Designing a minibinder against a bacterial YCII-related domain-containing protein

A glutamine, able to both donate and accept hydrogen bonds, sits beside a proline in a short helical stretch of the target, a bacterial YCII-related domain-containing protein. Nearby helix, loop and strand residues complete the site for a 71-residue minibinder. All structures and binding outcomes here are computational predictions, and none comes from an assay.

Target sequence: MKYYVCKLTGPRPTFPQDMTPQEAAVMQAHVAYCGELLQAGKALIFGPVADPAGVWGLGVLQLSDDADPQEIVANDPVTKANAGFTYQVTPMLRAATRESC

Starting binder: GLTPEERRLQRAGETARKALENFRELAPDEPAAIARYEELLARFDASGDAAEKFRLLREMRITFLENVPVF

This is the structural model for those sequences.
Amino acid sequence: MKYYVCKLTGPRPTFPQDMTPQEAAVMQAHVAYCGELLQAGKALIFGPVADPAGVWGLGVLQLSDDADPQEIVANDPVTKANAGFTYQVTPMLRAATRESC
Amino acid sequence: GLTPEERRLQRAGETARKALENFRELAPDEPAAIARYEELLARFDASGDAAEKFRLLREMRITFLENVPVF
Repeated sequence: MKYYVCKLTGPRPTFPQDMTPQEAAVMQAHVAYCGELLQAGKALIFGPVADPAGVWGLGVLQLSDDADPQEIVANDPVTKANAGFTYQVTPMLRAATRESC
Repeated sequence: GLTPEERRLQRAGETARKALENFRELAPDEPAAIARYEELLARFDASGDAAEKFRLLREMRITFLENVPVF
């Protein structure tokens, strides 16, 4: 297994408080996609981080050694929407997880 | 005119009101959380103290993010 930290940044510092109906629909689709990844065992955790510099989304991927994390990100509705969101995907060198996560 | 701090608080208050509209639309099954947010906003509007206003904005932000499914 290989692990990746994903950071999802919204289109502006006031997001998601001032999101438009279109942006809310993108977030709903993104949250559903994240739920699918969790159910499939491809992700360990997703959620918003209350960073003082602006809210961003944390994700931790758990993928087989031959899987491509960039494919996971590319299939996310938030990426497909091309609506000003930015993903950063960084491999973890080591991960300690609890067995029943 | 307004000072830079007063302008920041005014714009943040506008953002907090937009967040309330989104809160009501996206989490209608959380009426207690929405009511808490409304109470915080009323205290923000009534406050004349910038430090208190910034604390209330942080509380409103947390209340929103804990209840509205984003990221």

At the start, the binder's first helix lies along target T14, Q17, D18, M19 and A24, its third helix covers target P16 and V55, and its tail reaches the target's strands. Each step mutates the parent, meaning the best binder so far.

What does N22->R + R61->Y do? Binder N22, in the first helix, hydrogen-bonds to the backbone of target Q17 and M19. Binder R61, in the third, rests on target A50 and bonds to the D51 backbone.

Prediction: Binding is predicted to be weaker. R22 only leans on target M19, Y61 lies against target Q17 and V55, and binder A19 loses its backbone bond to Q17. The missing hydrogen bonds are a plausible cause, though neither mutation can be blamed alone.

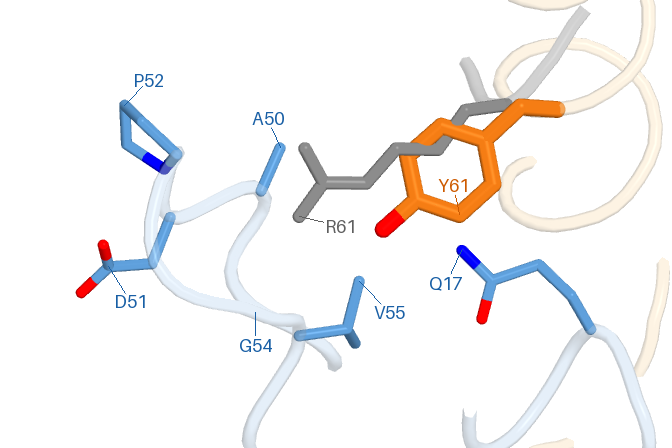
R61->Y near target Q17, A50, D51 and V55, with the old side chain gray, the new one orange and target residues blue. Only one of the repeated predictions is pictured each time, with dashes for its possible hydrogen bonds; some don't hold up in repeat predictions, and the text doesn't count them.

How does A19->H fare? This first-helix alanine sits against target Q17, and their backbones share a hydrogen bond.

Prediction: The variant has weaker predicted binding. H19 still touches Q17, but the backbone bond disappears, as do the helix's contacts with target T14, D18 and A24. The larger side chain probably holds the helix away.

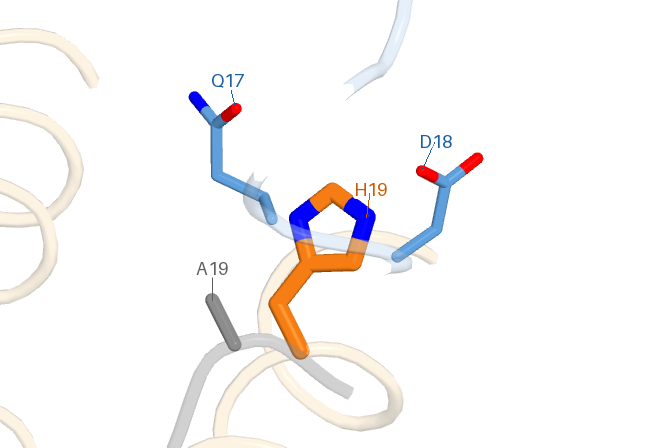
A19->H beside target Q17 and D18.

What about R61->H, which replaces the arginine that reaches target A50 and D51?

Prediction: Predicted binding is about the same, and the parent stays. H61 lies against target Q17 and V55 instead, while binder A19 loses its backbone bond. The arginine's original contacts appear replaceable.

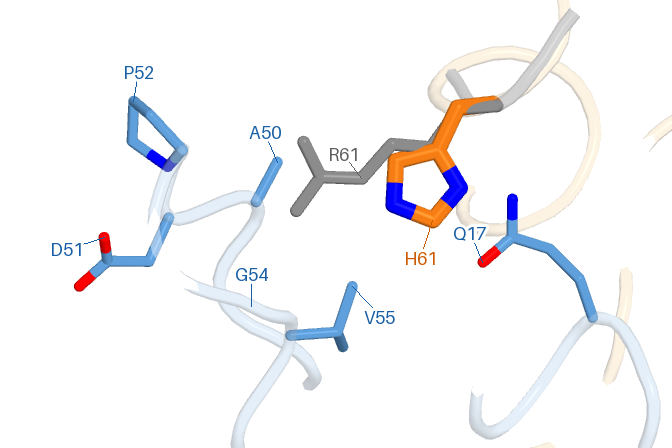
R61->H among target Q17, A50, D51 and V55.

What follows from N22->F + V70->W? Binder N22 bonds to the target backbone at Q17 and M19, and V70, in the binder's tail, nestles among target P16, M19 and M27.

Prediction: Predicted binding is far weaker, with no reliable placement of the binder. Phenylalanine cannot make the amide's hydrogen bonds and tryptophan may crowd the valine's space, but their effects cannot be separated.

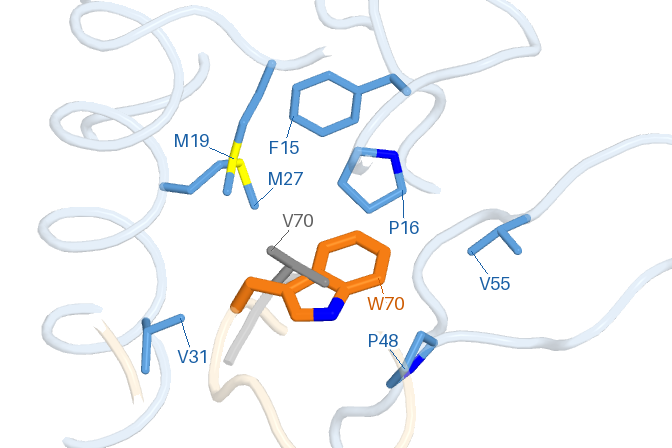
V70->W with target P16, M19 and M27.

What happens with F64->L? The phenylalanine ring, on the third helix, covers target P16 and Q17.

Prediction: This mutation makes predicted binding much weaker. The modelled complex is too uncertain for its contacts to be read. Aromatic rings often stack well on proline, and leucine, though hydrophobic, may lack the broad, flat face needed here.

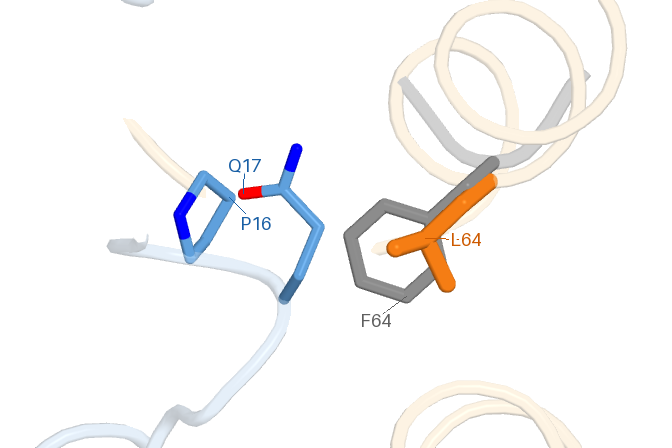
F64->L next to target P16 and Q17.

And L65->Q, at the neighboring leucine that touches target P16 and V55?

Prediction: Predicted binding weakens. Q65 keeps the same partners, but binder R61 lets go of target A50 and D51, and the backbone of binder F71 loses its bond to target H30. A polar amide is probably a poor match for this nonpolar patch.

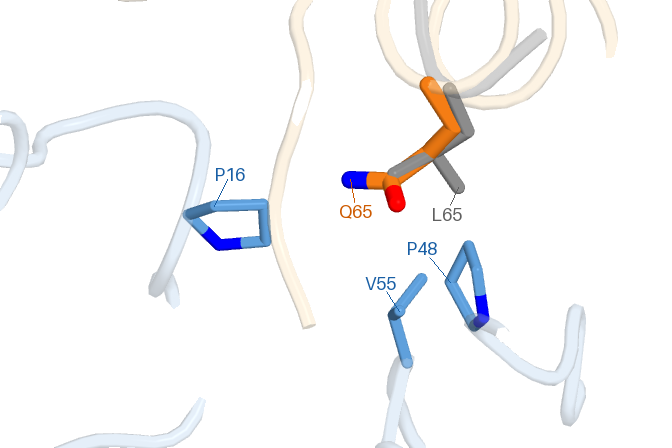
L65->Q near target P16, P48 and V55.

How does A12->G + F71->Y compare? Binder A12, in the first helix, has no lasting target contact. The terminal F71 lies among target L8, F15, P48, V55, W56 and G57, its backbone bonded to H30.

Prediction: Predicted binding is stronger, and both mutations enter the parent. Y71 keeps the ring's contacts, adds target M27, and bonds to the target G10 backbone in place of H30. G12 remains out of contact. The new hydroxyl offers one explanation, but this step cannot assign credit to either mutation.

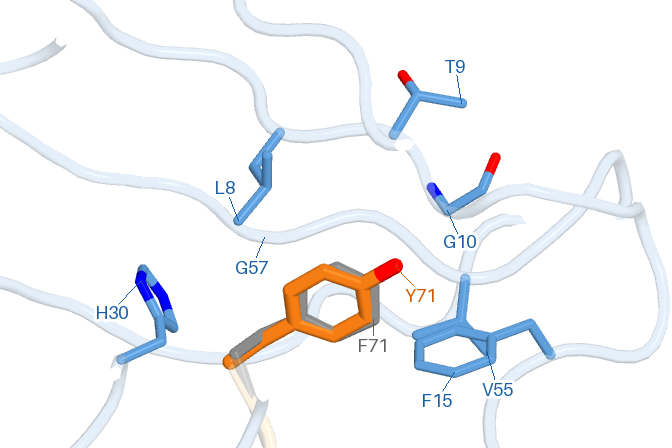
F71->Y among target L8, G10, F15 and H30.

What comes of L26->R + F64->V? Binder L26, in the first helix, touches target A24, while binder F64 covers target P16 and Q17.

Prediction: The pair gives much weaker predicted binding, and no trustworthy bound arrangement emerges. Losing the ring at 64 could be enough, as the leucine variant suggests, so the effect of R26 remains unknown.

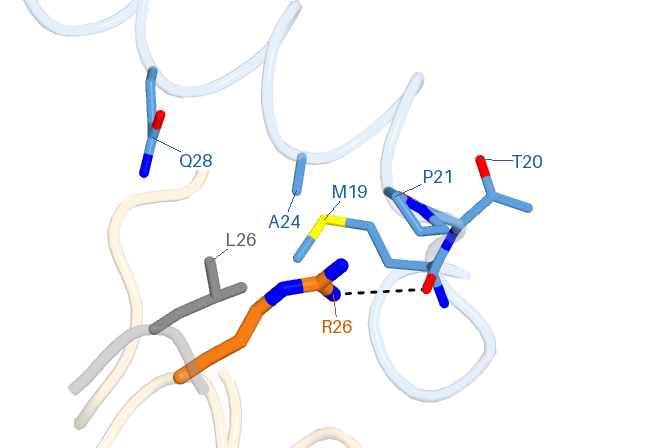
L26->R near target M19, A24 and Q28.

What does L26->Y do at that same contact with target A24?

Prediction: Binding is predicted to be stronger, and Y26 is carried forward. The tyrosine spans target M19 and A24, and binder N22 now also presses against M19. The larger side chain seems to cover this hydrophobic surface more fully.

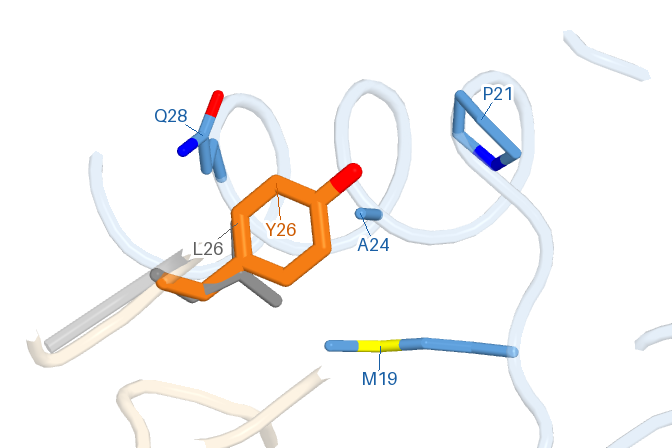
L26->Y beside target M19, P21 and A24.

What about K18->N + N22->Y? In the first helix, K18 lies against target D18, while N22 bonds to the target backbone at Q17 and M19 and also rests on M19.

Prediction: Predicted binding becomes far weaker. N18 has no stable partner. Y22 keeps its hold on M19 and reaches target A24, but loses the Q17 bond. New contacts elsewhere, including a bond from binder Y37 to Q17, do not compensate. Removing a positive charge near D18 and replacing the compact amide at 22 may both matter.

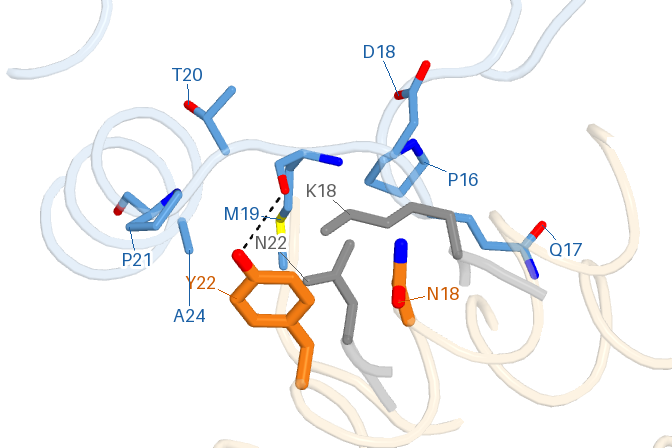
K18->N + N22->Y along target Q17, D18, M19 and A24.

How does T15->Q + Y71->I turn out? Binder T15, in the first helix, touches target T14 and Q17. Binder Y71 fills the pocket around target L8, F15 and P48 and bonds to G10.

Prediction: The result is much weaker predicted binding. Q15 only grazes T14. I71 retains target F15, P48 and G57 and makes a backbone bond to H30, but loses L8, G10, M27, V55 and W56. Isoleucine seems to underfill the pocket, although either mutation could account for the decline.

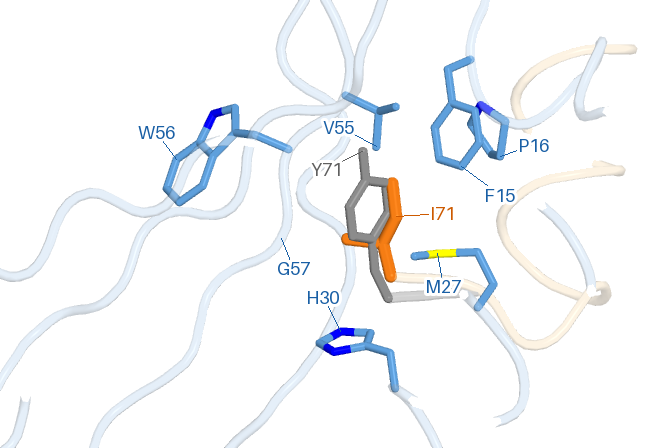
Y71->I among target F15, H30, V55 and G57.

What if T15->Y replaces the threonine that meets target T14 and Q17?

Prediction: Predicted binding is much weaker. Y15 touches T14 but leaves Q17, and binder N22 no longer presses on target M19. A large ring apparently cannot reproduce the close fit of a short, branched side chain.

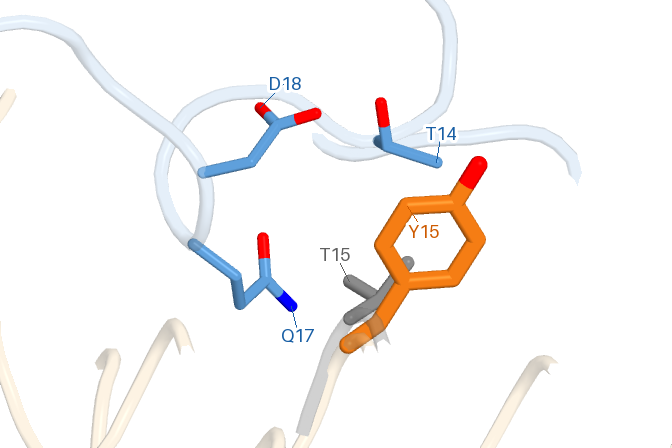
T15->Y near target T14, Q17 and D18.

What is the effect of Y71->F, which removes the hydroxyl from the pocket residue bonded to target G10?

Prediction: Predicted binding is essentially unchanged, so the parent keeps Y71. F71 occupies much the same pocket, trading target M27 and the G10 bond for P16 and a backbone bond to H30. The hydroxyl therefore looks dispensable. G12 may have contributed to the earlier paired gain, though no contact explains how.

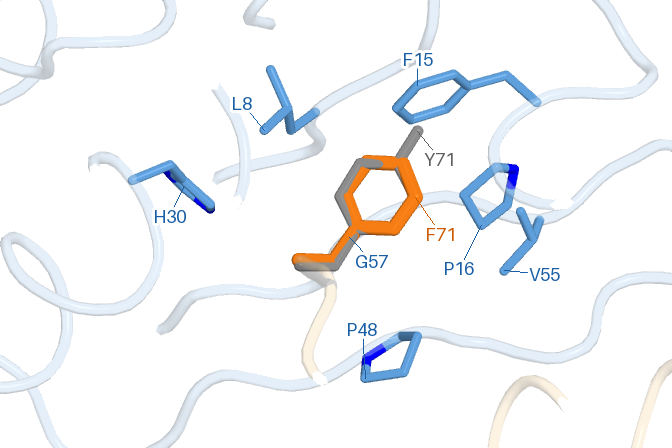
Y71->F among target L8, F15, P16 and H30.

How does T15->Q fare alone, in place of the threonine against target T14 and Q17?

Prediction: By itself it leaves predicted binding far weaker. Q15 hardly reaches T14, and binder N22 again stops resting on target M19. Both replacements at 15 suggest that a longer side chain fits poorly. This mutation could also explain the result of T15->Q + Y71->I, leaving the isoleucine's own cost uncertain.

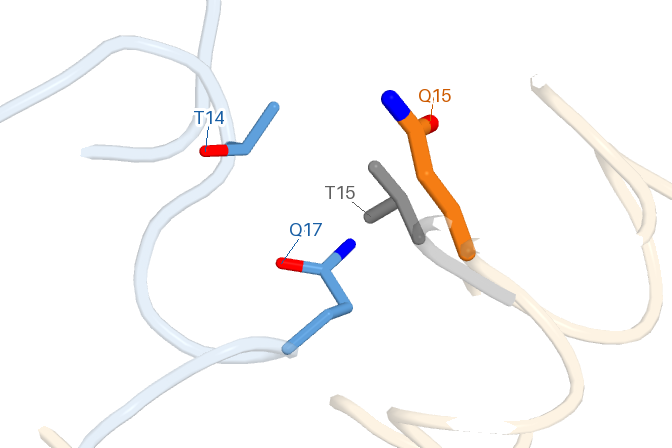
T15->Q beside target T14 and Q17.

What happens with A19->G? In the present parent, the alanine touches target Q17 without a backbone hydrogen bond.

Prediction: Predicted binding grows stronger, and G19 joins the parent. The backbone bond to Q17 returns, Y37 in the binder's second helix also bonds to Q17, and binder R61 bonds to the backbone of target P13 and F15. Binder Y71 gives up target M27 and W56. Removing the methyl group probably lets the helix settle closer, bringing other polar groups within reach.

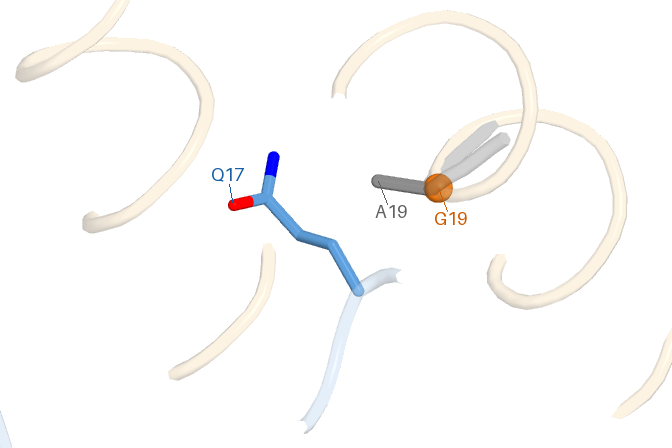
A19->G next to target Q17.

And Y26->M, where the tyrosine spans target M19 and A24?

Prediction: There is no clear change in predicted binding, and Y26 stays. M26 covers the same residues and also reaches target Q28. A flexible hydrophobic chain seems to serve as well as a ring, provided it extends to M19.

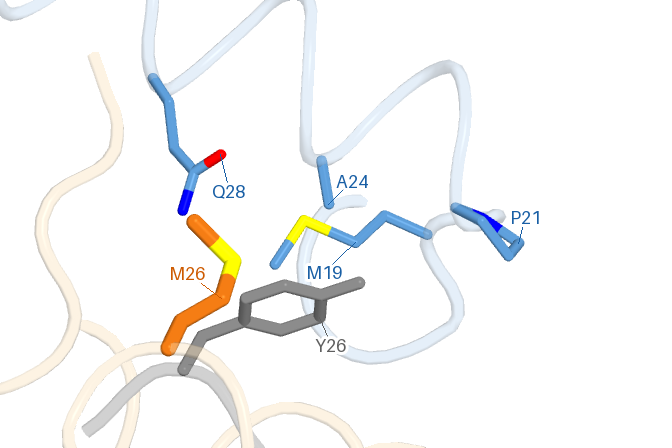
Y26->M near target M19, A24 and Q28.

What does V70->M + Y71->S do to the tail? Binder V70 touches target P16, M19 and M27. Binder Y71 lies among target L8, F15, P48, V55 and G57 and bonds to G10 and H30.

Prediction: Binding is predicted to be much weaker. M70 keeps the valine's partners and adds F15, whereas S71 touches and bonds to H30 alone. The emptied pocket is the likelier cause, though the methionine is not tested separately.

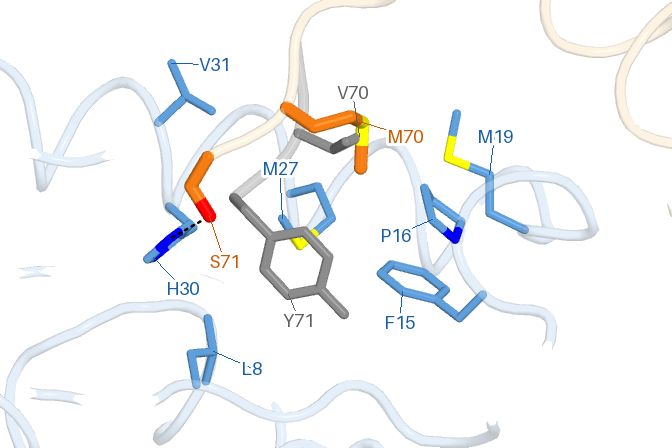
V70->M + Y71->S among target F15, P16, M27 and H30.

How does G19->Y compare, at the glycine whose backbone bonds to that of target Q17?

Prediction: This variant has far weaker predicted binding. Y19 lies against target Q17 and D18, but the backbone bond breaks, and binder T15 and K18 lose their partners. As with histidine here, bulk probably pushes the first helix away.

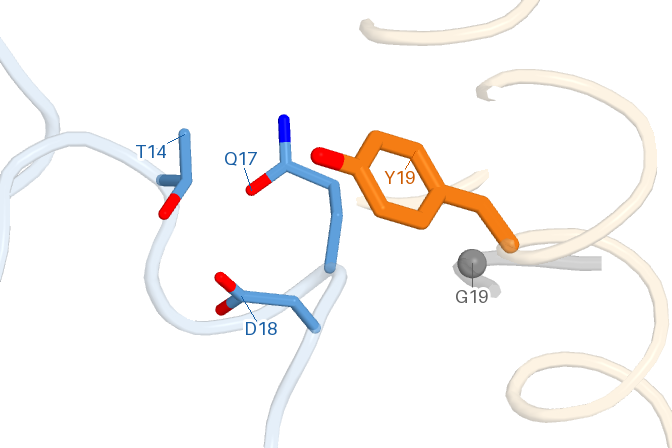
G19->Y near target T14, Q17 and D18.

What about M60->I, at a third-helix methionine that only brushes target Q17?

Prediction: Predicted binding holds about level, and the parent keeps M60. I60 is just as marginal a neighbor of Q17, which suggests that neither side chain contributes much to the interface.

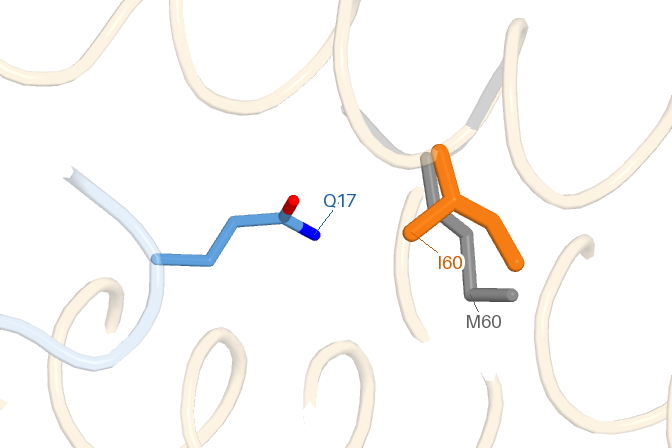
M60->I beside target Q17.

Which design ranks highest overall? It carries A12->G + A19->G + L26->Y + F71->Y. Its predicted binding is far stronger than that of the starting binder, and its interface is modelled with confidence.

Final binder: GLTPEERRLQRGGETARKGLENFREYAPDEPAAIARYEELLARFDASGDAAEKFRLLREMRITFLENVPVY

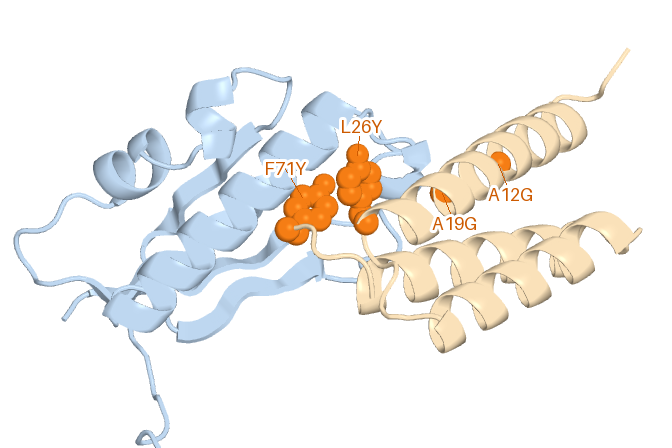
The final complex, with the target pale blue, the binder pale orange and the side chains that differ from the start as orange spheres.

What does this target want from a binder? The predictions favor a first helix that fits closely against target Q17. On the binder, that means a compact threonine at 15, glycine at 19 for the approach between backbones, and a long hydrophobic or aromatic side chain at 26 to span target M19 and A24. Asparagine at 22, bonded to the target backbone, and lysine at 18, beside target D18, also look worth keeping, although both are changed only alongside other mutations. Binder Y37 and R61 add hydrogen bonds around Q17, though histidine is tolerated at 61 in the starting design.

On the nonpolar side of the site, the predictions favor binder phenylalanine at 64 over target P16, leucine at 65 against P16 and V55, and either phenylalanine or tyrosine at 71 in the pocket by the target's strands. Valine fits at 70, but its role is never isolated, nor is that of glycine at 12. The changes to avoid, by these predictions, are added bulk at 15 or 19, loss of the ring at 64, a polar side chain at 65 and, with less certainty, a large residue at 22 or a nonaromatic one at 71.